Side-chain substitutions in a nanobody directed at a Rothia RNA polymerase subunit

A surface that mixes nonpolar side chains with charges of both signs poses a difficult chemical problem: a binder must cover the former while accommodating the latter. The site considered here is such a surface, largely helical, on the beta subunit of DNA-directed RNA polymerase from Rothia; the sequence used may represent only one domain. Nothing here is measured, and all structures and outcomes are computed.

The target sequence is: MSERERAETAQTQPEQQTQPEAQNQPEVGSQPGGLTPVERRILEVERRRFKHQGSKEKAIIAAGFTPIAYYQRLNVMLDDERVRAAAPQIIDVLRARRDTD

The starting nanobody is: QVQLVESGGGLVQAGGSLRLSCGASGTTFSPDLMGWYRQASGKQRELVASISLLGSTKYADSVKGRFTISRDNAKNTVYLQMNSLKPEDTAVYYCKATFLIGGGFLRYWGQGTQVTVSS

Here is the predicted structure of the unmutated complex.
Amino acid sequence: MSERERAETAQTQPEQQTQPEAQNQPEVGSQPGGLTPVERRILEVERRRFKHQGSKEKAIIAAGFTPIAYYQRLNVMLDDERVRAAAPQIIDVLRARRDTD
Amino acid sequence: QVQLVESGGGLVQAGGSLRLSCGASGTTFSPDLMGWYRQASGKQRELVASISLLGSTKYADSVKGRFTISRDNAKNTVYLQMNSLKPEDTAVYYCKATFLIGGGFLRYWGQGTQVTVSS
């Protein structure tokens, strides 16, 4: 029996902008447990609450991603223990939602 | 949109083996999680095994040591190797794929494939 999450319809607007681009932070991916700038920007979007999916999509684009690239990167981050160690509340919640029927 | 196609079910004697396959089509994304569930006649559907994109696995206690889940991300295909089969493994086996897109998880199921283990 197929089960599908309902997609939210496109919504009219409200915008929750992320912070300005964080280009002043160097990549720390050479250190264990550090997050790259890309990973930090993704997690900043994930920390926000959005009433409608269209608002999240605008925030994703404003953070510098296509929606496709964003979710592909987040998918890899979900299984990465280094990322989980740095953001356990976000990663553990997303893993639990993924693993639910 | 996304379709899951299962194969590999059938009739097998107790102690035998089967390998199930399930390919996901209609998407450019790899599923975040793929897995197998089974439903015996008159019973609730239960998780058999799941595997994440980077290979983290989970198994039902009743199949640990006998079943192995694996995936080929280039083909968007998940496999279940079932060894040492028992009559209690008789069920319809369903493939499930979960995608993280659009701010949530979308879940798709296959039509199911019958596995029958005779004594």
């Amino acid at each position: 029996m197929s089960e599908r999450e309902r997609a939210e319809t496109a919504q009219t607007q409200p915008e929750q902008q992320t912070q300005p681009e964080a280009q002043n932070q160097p990549e720390v991916g050479s250190q264990p447990g550090g997050l790259t700038p890309v990973e930090r920007r993704i997690l900043e979007v994930e920390r926000r609450r959005f009433k409608h999916q269209g608002s999240k999509e605008k925030a994703i684009i404003a953070a510098g991603f296509t929606p496709i690239a964003y979710y592909q990167r987040l998918n890899v981050m979900l299984d990465d223990e280094r990322v989980r160690a740095a953001a356990p509340q976000i990663i553990d919640v997303l893993r639990a939602r993924r693993d639910t029927d | 949109q996304v379709q899951l196609v299962e194969s590999g079910g059938g009739l097998v004697q107790a102690g035998g083996s089967l390998r199930l396959s399930c390919g996901a089509s209609g998407t450019t994304f790899s599923p975040d999680l793929m897995g197998w569930y089974r439903q015996a006649s008159g019973k609730q559907r239960e998780l058999v095994a799941s595997i994440s994109l980077l290979g983290s696995t989970k198994y039902a206690d009743s199949v640990k040591g006998r079943f192995t889940i694996s995936r080929d991300n280039a083909k968007n295909t998940v496999y279940l190797q079932m060894n040492s089969l028992k009559p209690e493994d008789t069920a319809v086996y369903y493939c499930k794929a979960t995608f993280l897109i659009g701010g949530g998880f979308l879940r798709y199921w296959g039509q199911g494939t019958q596995v029958t283990v005779s004594s």

Residues are numbered sequentially along each chain, not by an antibody scheme. Each design is built on, and compared with, the best design so far, called the template.

Phenylalanine in place of Ile101, in the binder's CDR3, yields a tighter predicted binder. The isoleucine only grazes target Tyr71, whereas the ring lies against both Tyr71 and Ile68, presumably covering more nonpolar surface. Binder Arg107 also gains a salt bridge to target Asp101. This design becomes the template.

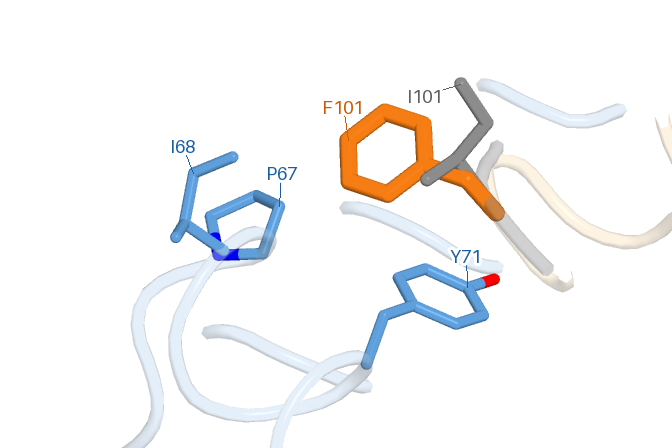
Phenylalanine in place of binder Ile101, beside target Pro67, Ile68 and Tyr71, with the old side chain gray, the new one orange and the target's residues blue. In every panel, a dashed line is a polar contact in that particular model; the description keeps to bonds found in a majority of the models.

With serine in place of Leu53, in CDR2, predicted binding is much like the template's. Leucine rests on target Asn75 and Val76, which serine scarcely reaches. Binder Ser52 and Leu54 lose hydrogen bonds to target Asp79, and binder Asp32 approaches that like charge, but binder Leu100 gains a backbone hydrogen bond to Asn75. These changes may offset one another, and the template stays.

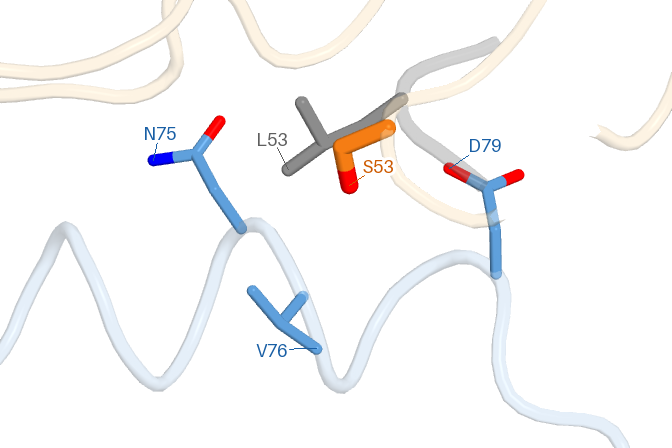
Serine in place of binder Leu53, with target Asn75, Val76 and Asp79.

What tyrosine in place of Lys96, in CDR3, does to predicted binding is essentially nothing. The lysine's salt bridge to target Asp101 gives way to a glancing contact with target Arg98, suggesting that this ion pair is dispensable. Lysine is retained.

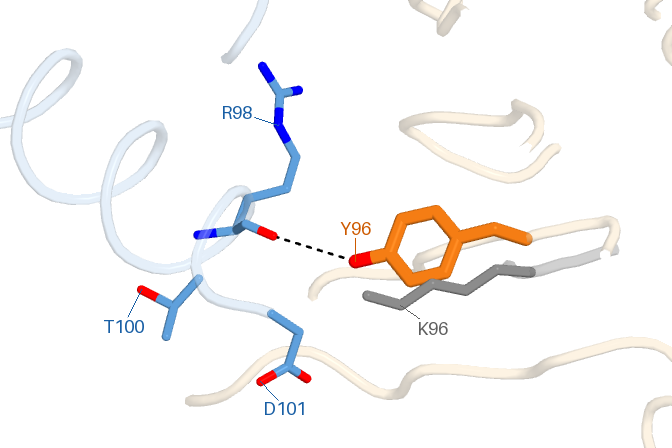
Tyrosine in place of binder Lys96, with target Arg98, Thr100 and Asp101.

Tryptophan in place of Phe101 is expected to leave the binder on par with the template. The pose shifts, and the larger ring adds target Pro67 and the stretch from Thr12 to Pro14 to its contacts with Ile68 and Tyr71. The extra surface brings no evident benefit, and phenylalanine stays.

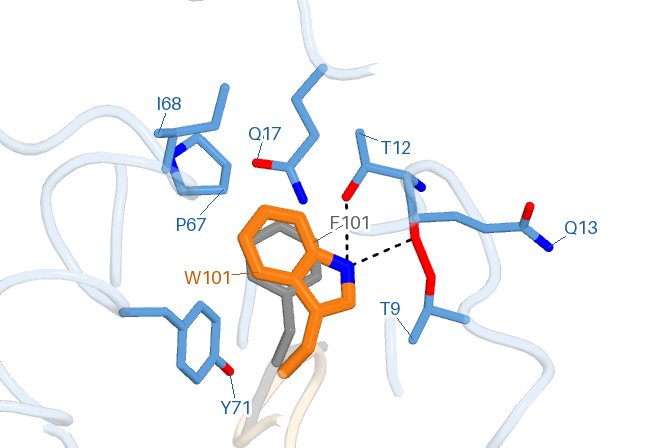
Tryptophan in place of binder Phe101, with the old binder laid onto the new pose, near target Thr12, Gln13, Pro67, Ile68 and Tyr71.

The design with glutamate in place of Leu54, in CDR2, is predicted to perform far worse than the template. Leucine lies against target Asp79 and Asp80, its backbone hydrogen-bonded to Asp79. The variant cannot be placed reliably, but repulsion between its new carboxylate and these aspartates is a plausible cause.

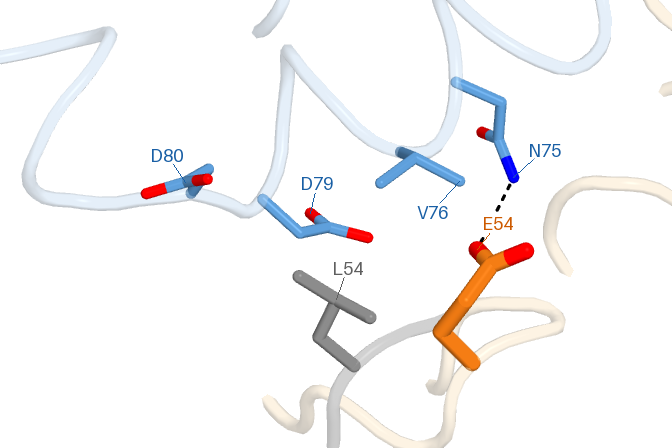
Glutamate in place of binder Leu54, with target Asn75, Val76, Asp79 and Asp80.

Between the template and a design with arginine in place of both Phe29 and Leu54, the better predicted binder is the template, by far. In CDR1, Phe29 had covered target Tyr71, Gln72 and Asn75. Although arginine at position 54 might seem to complement the target's aspartates, no dependable pose emerges, and neither substitution can be blamed separately.

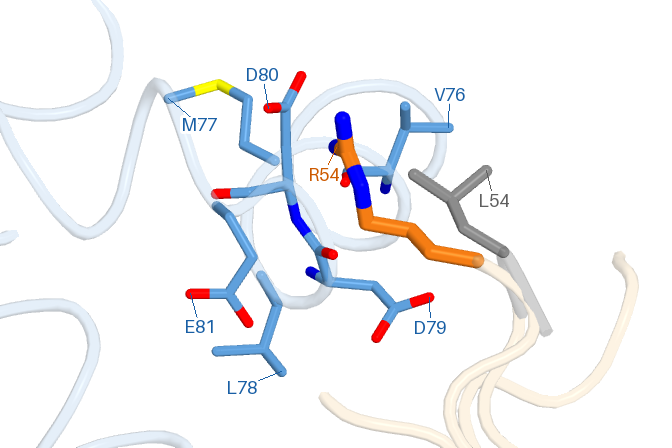
Arginine in place of binder Leu54, with the variant laid onto the earlier pose, near target Val76, Asp79 and Asp80.

Lysine in place of Arg107, in CDR3, yields a looser predicted binder. Arginine hydrogen-bonds to the backbone of target Arg97, Arg98 and Thr100 and pairs with target Asp101; lysine keeps only the bond to Thr100. Since the charge is unchanged, the broad, multiply donating guanidinium group is probably what matters.

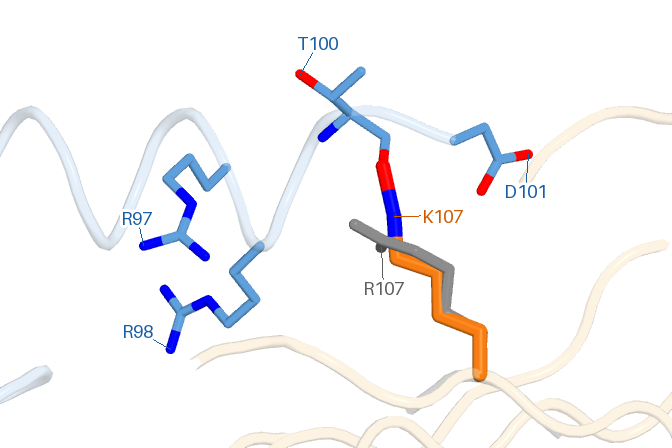
Lysine in place of binder Arg107, with target Arg97, Arg98, Thr100 and Asp101.

With aspartate in place of Phe101, the binder is modelled to hold the target more loosely. Its pose is uncertain, but a small charged group is presumably a poor replacement for a ring lying against target Ile68 and Tyr71.

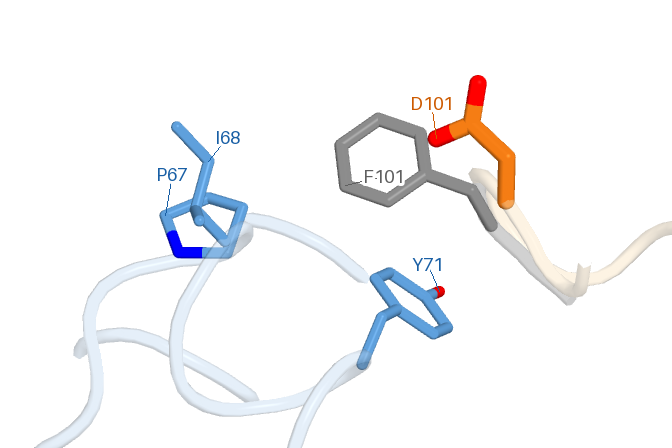
Aspartate in place of binder Phe101, with target Pro67, Ile68 and Tyr71.

Tyrosine in place of Phe101 does essentially nothing to predicted binding. The ring keeps target Ile68 and Tyr71 and adds Pro67, while binder Arg107 loses its salt bridge. The aromatic residues thus appear interchangeable here, and the template is unchanged.

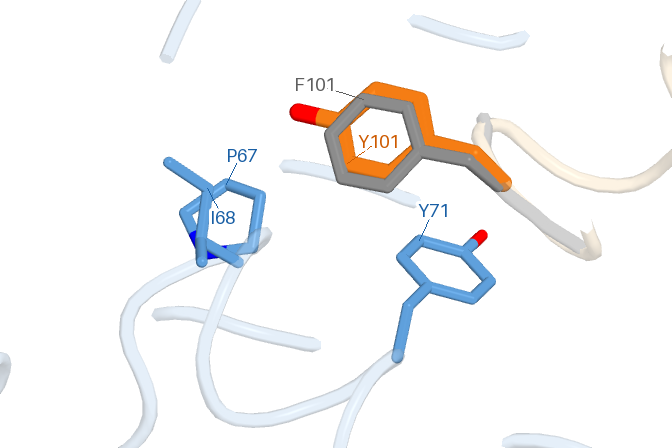
Tyrosine in place of binder Phe101, with target Pro67, Ile68 and Tyr71.

Serine in place of Leu53, together with glutamate in place of Gly104 in CDR3, is expected to make the binder superior to the template. The serine largely repeats its earlier contact changes, which were neutral, so the glutamate appears responsible, alone or in combination. Yet like the glycine, it only brushes target Arg97; a longer-range attraction is conceivable, but the contacts do not explain the gain. Both substitutions are carried forward.

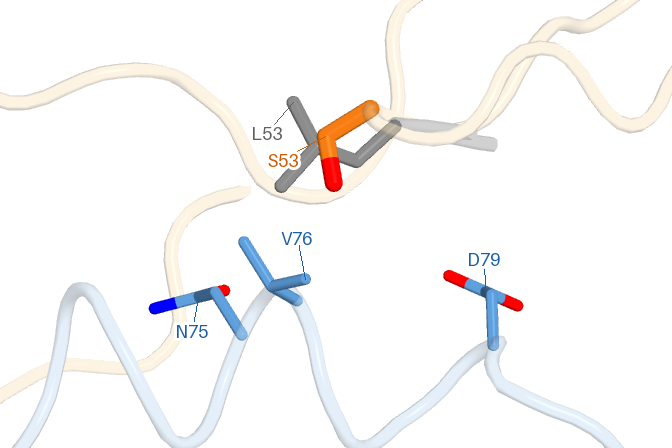
Serine in place of binder Leu53, with target Asn75, Val76 and Asp79.

The design with serine in place of Leu33, in CDR1, and arginine in place of Leu54 performs far worse in prediction. These leucines had rested on target Arg98 and on target Val76 and Asp80, respectively. The variant has no trustworthy pose; lost nonpolar contact may be the reason, but the two effects cannot be separated.

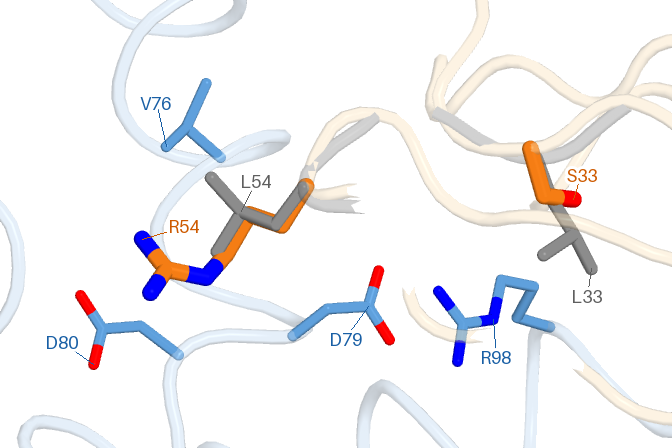
Arginine in place of binder Leu54 and serine in place of Leu33, with the variant laid onto the earlier pose, near target Val76, Asp79, Asp80 and Arg98.

Between the template and the design with isoleucine in place of Gly102, the predictions strongly prefer the template. This CDR3 glycine hydrogen-bonds through its backbone to target Gln53, whereas the variant finds no convincing placement. A branched side chain may lack room, or may forbid a backbone conformation open to glycine.

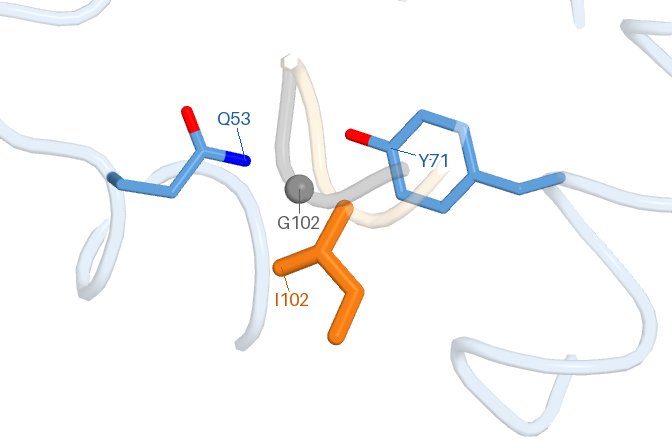
Isoleucine in place of binder Gly102, with target Gln53 and Tyr71.

Isoleucine in place of Leu100, in CDR3, yields a weaker predicted binder. It preserves the contacts with target Tyr71 and Leu74 and the backbone hydrogen bond to Asn75, and adds packing against Asn75. The contacts therefore leave the loss unexplained, though branching nearer the backbone may fit less comfortably.

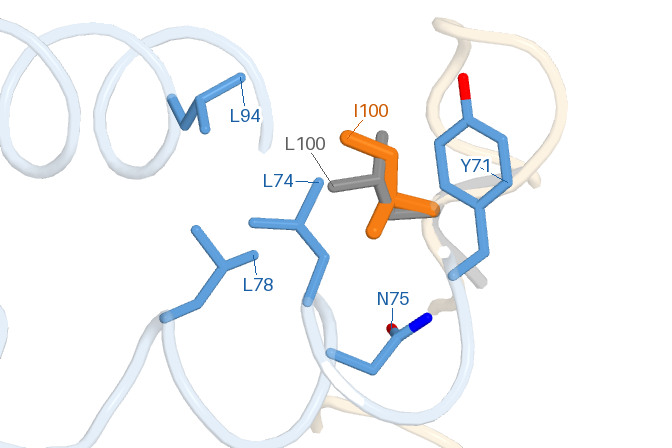
Isoleucine in place of binder Leu100, with target Tyr71, Leu74, Asn75, Leu78 and Leu94.

With leucine in place of Ser53 and isoleucine in place of Phe101, both reversions, predicted binding is looser. The pose shifts, and leucine regains target Asn75 and Val76, but isoleucine makes no lasting contact where the ring had covered target Pro67, Ile68 and Tyr71. Earlier single substitutions point to the missing ring, although this design does not isolate it.

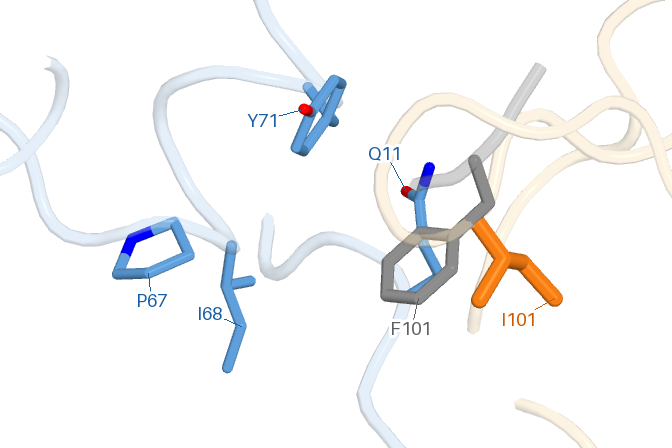
Isoleucine in place of binder Phe101, with target Gln11, Pro67, Ile68 and Tyr71.

What asparagine in place of Ser52, in CDR2, does to computed binding is negligible. Both small polar side chains sit against target Asp79, and the serine is kept.

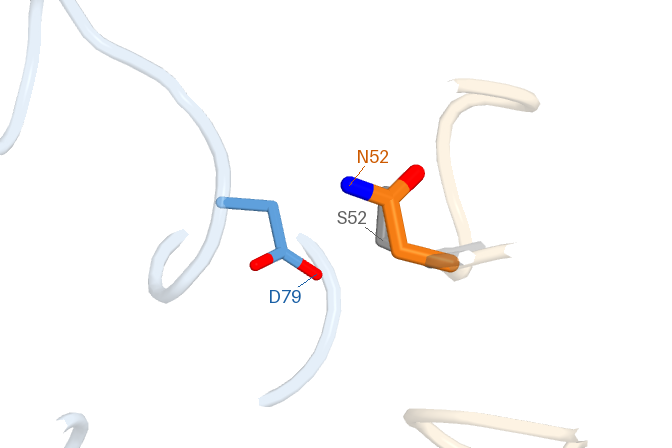
Asparagine in place of binder Ser52, with target Asp79.

Methionine in place of Phe105, in CDR3, is expected to make the binder far inferior to the template. The ring lies against target Leu78, Leu94, Arg97 and Arg98; methionine loses Leu78, and binder Arg107 loses its hydrogen bond to the Arg98 backbone. New polar links, from binder Tyr37 to target Asp101 and binder Lys58 to target Asp99, do not compensate. A flexible chain probably fills this recess less well than a flat ring.

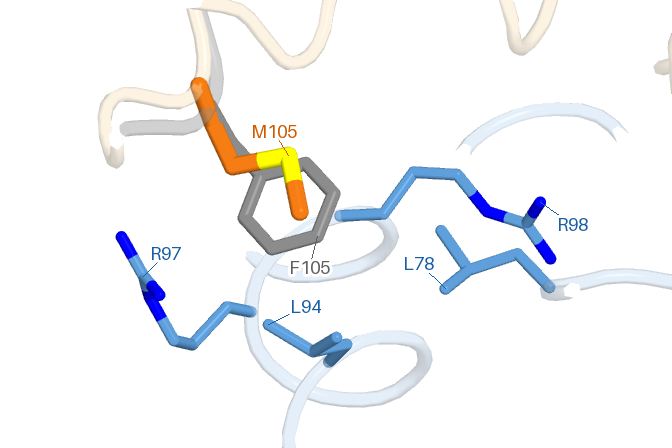
Methionine in place of binder Phe105, with target Leu78, Leu94, Arg97 and Arg98.

The design with isoleucine in place of Pro31, in CDR1, is predicted to perform far better than the template, and replaces it. Neither residue touches the target consistently, so the contacts offer no explanation. Removing proline's backbone constraint may let the loop settle more favorably.

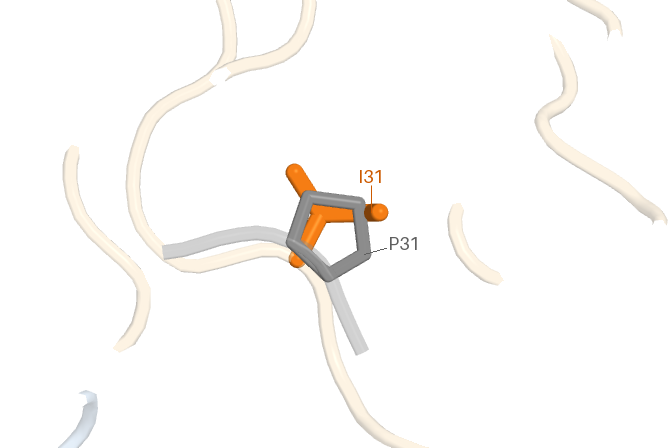
Isoleucine in place of binder Pro31, with no target residue close enough to be drawn.

Between the template and the design with proline in place of Phe29, the predictions favor neither. The ring's contact with target Gln72 dwindles to a light touch, suggesting that it contributes little in this template. Phenylalanine remains.

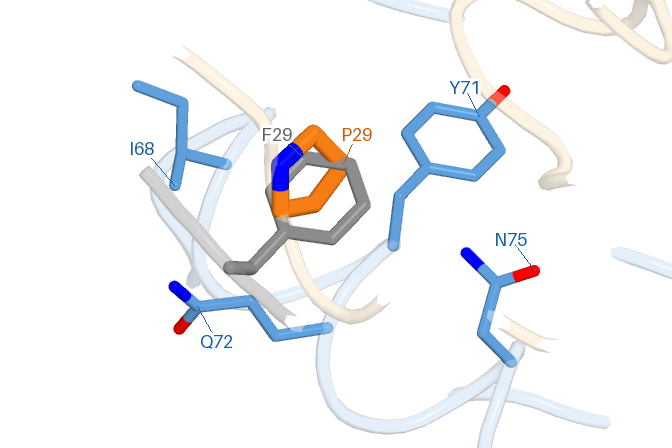
Proline in place of binder Phe29, with target Ile68, Tyr71, Gln72 and Asn75.

Serine in place of Asp32, in CDR1, yields a tighter predicted binder and is adopted. The aspartate touches target Asn75 and forms a salt bridge with target Arg98, but also lies near the like charge of target Asp79. Serine makes no persistent contact, while binder Ile31 settles against target Gln72 and Asn75, and the backbone of binder Ser53 hydrogen-bonds to Asp79. Relieved repulsion and these new contacts apparently outweigh the lost salt bridge.

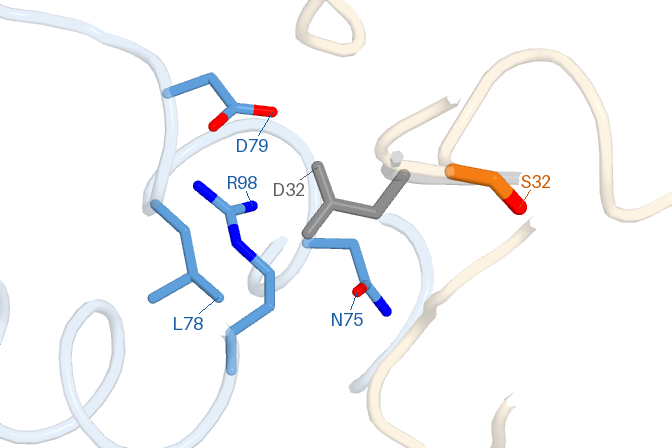
Serine in place of binder Asp32, with target Asn75, Leu78, Asp79 and Arg98.

This last design is the best overall, carrying Ile31, Ser32, Ser53, Phe101 and Glu104. It is predicted to bind far better than the starting nanobody, through a confidently modelled interface.

Its sequence is: QVQLVESGGGLVQAGGSLRLSCGASGTTFSISLMGWYRQASGKQRELVASISSLGSTKYADSVKGRFTISRDNAKNTVYLQMNSLKPEDTAVYYCKATFLFGGEFLRYWGQGTQVTVSS

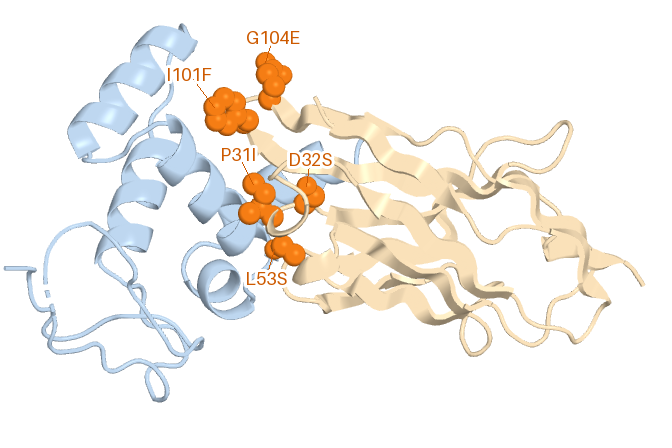
The whole final complex, with the target pale blue, the binder pale orange and the side chains that differ from the start as orange spheres.

The predictions favor a binder whose CDR3 carries much of the interface. They call for an aromatic ring at position 101 against target Ile68 and Tyr71, phenylalanine at 105 against target Leu78, Leu94, Arg97 and Arg98, and arginine at 107 to engage the target's terminal backbone and carboxylate. Leucine is preferred at 100 and glycine at 102, while glutamate at 104 appears helpful in the company of Ser53. In CDR1 they favor isoleucine over proline at 31 and neutral serine at 32. In CDR2, small polar residues are accepted at 52 and 53, and leucine is best kept at 54, although arginine there is examined only alongside other substitutions.

The predictions disfavor carboxylates near target Asp79 or against the Ile68 and Tyr71 patch, a bulky replacement for binder Gly102, and seemingly conservative exchanges at binder positions 100, 105 and 107. On this target, well-fitted rings and backbone hydrogen bonds appear to count for more than the salt bridges of binder Asp32 and Lys96.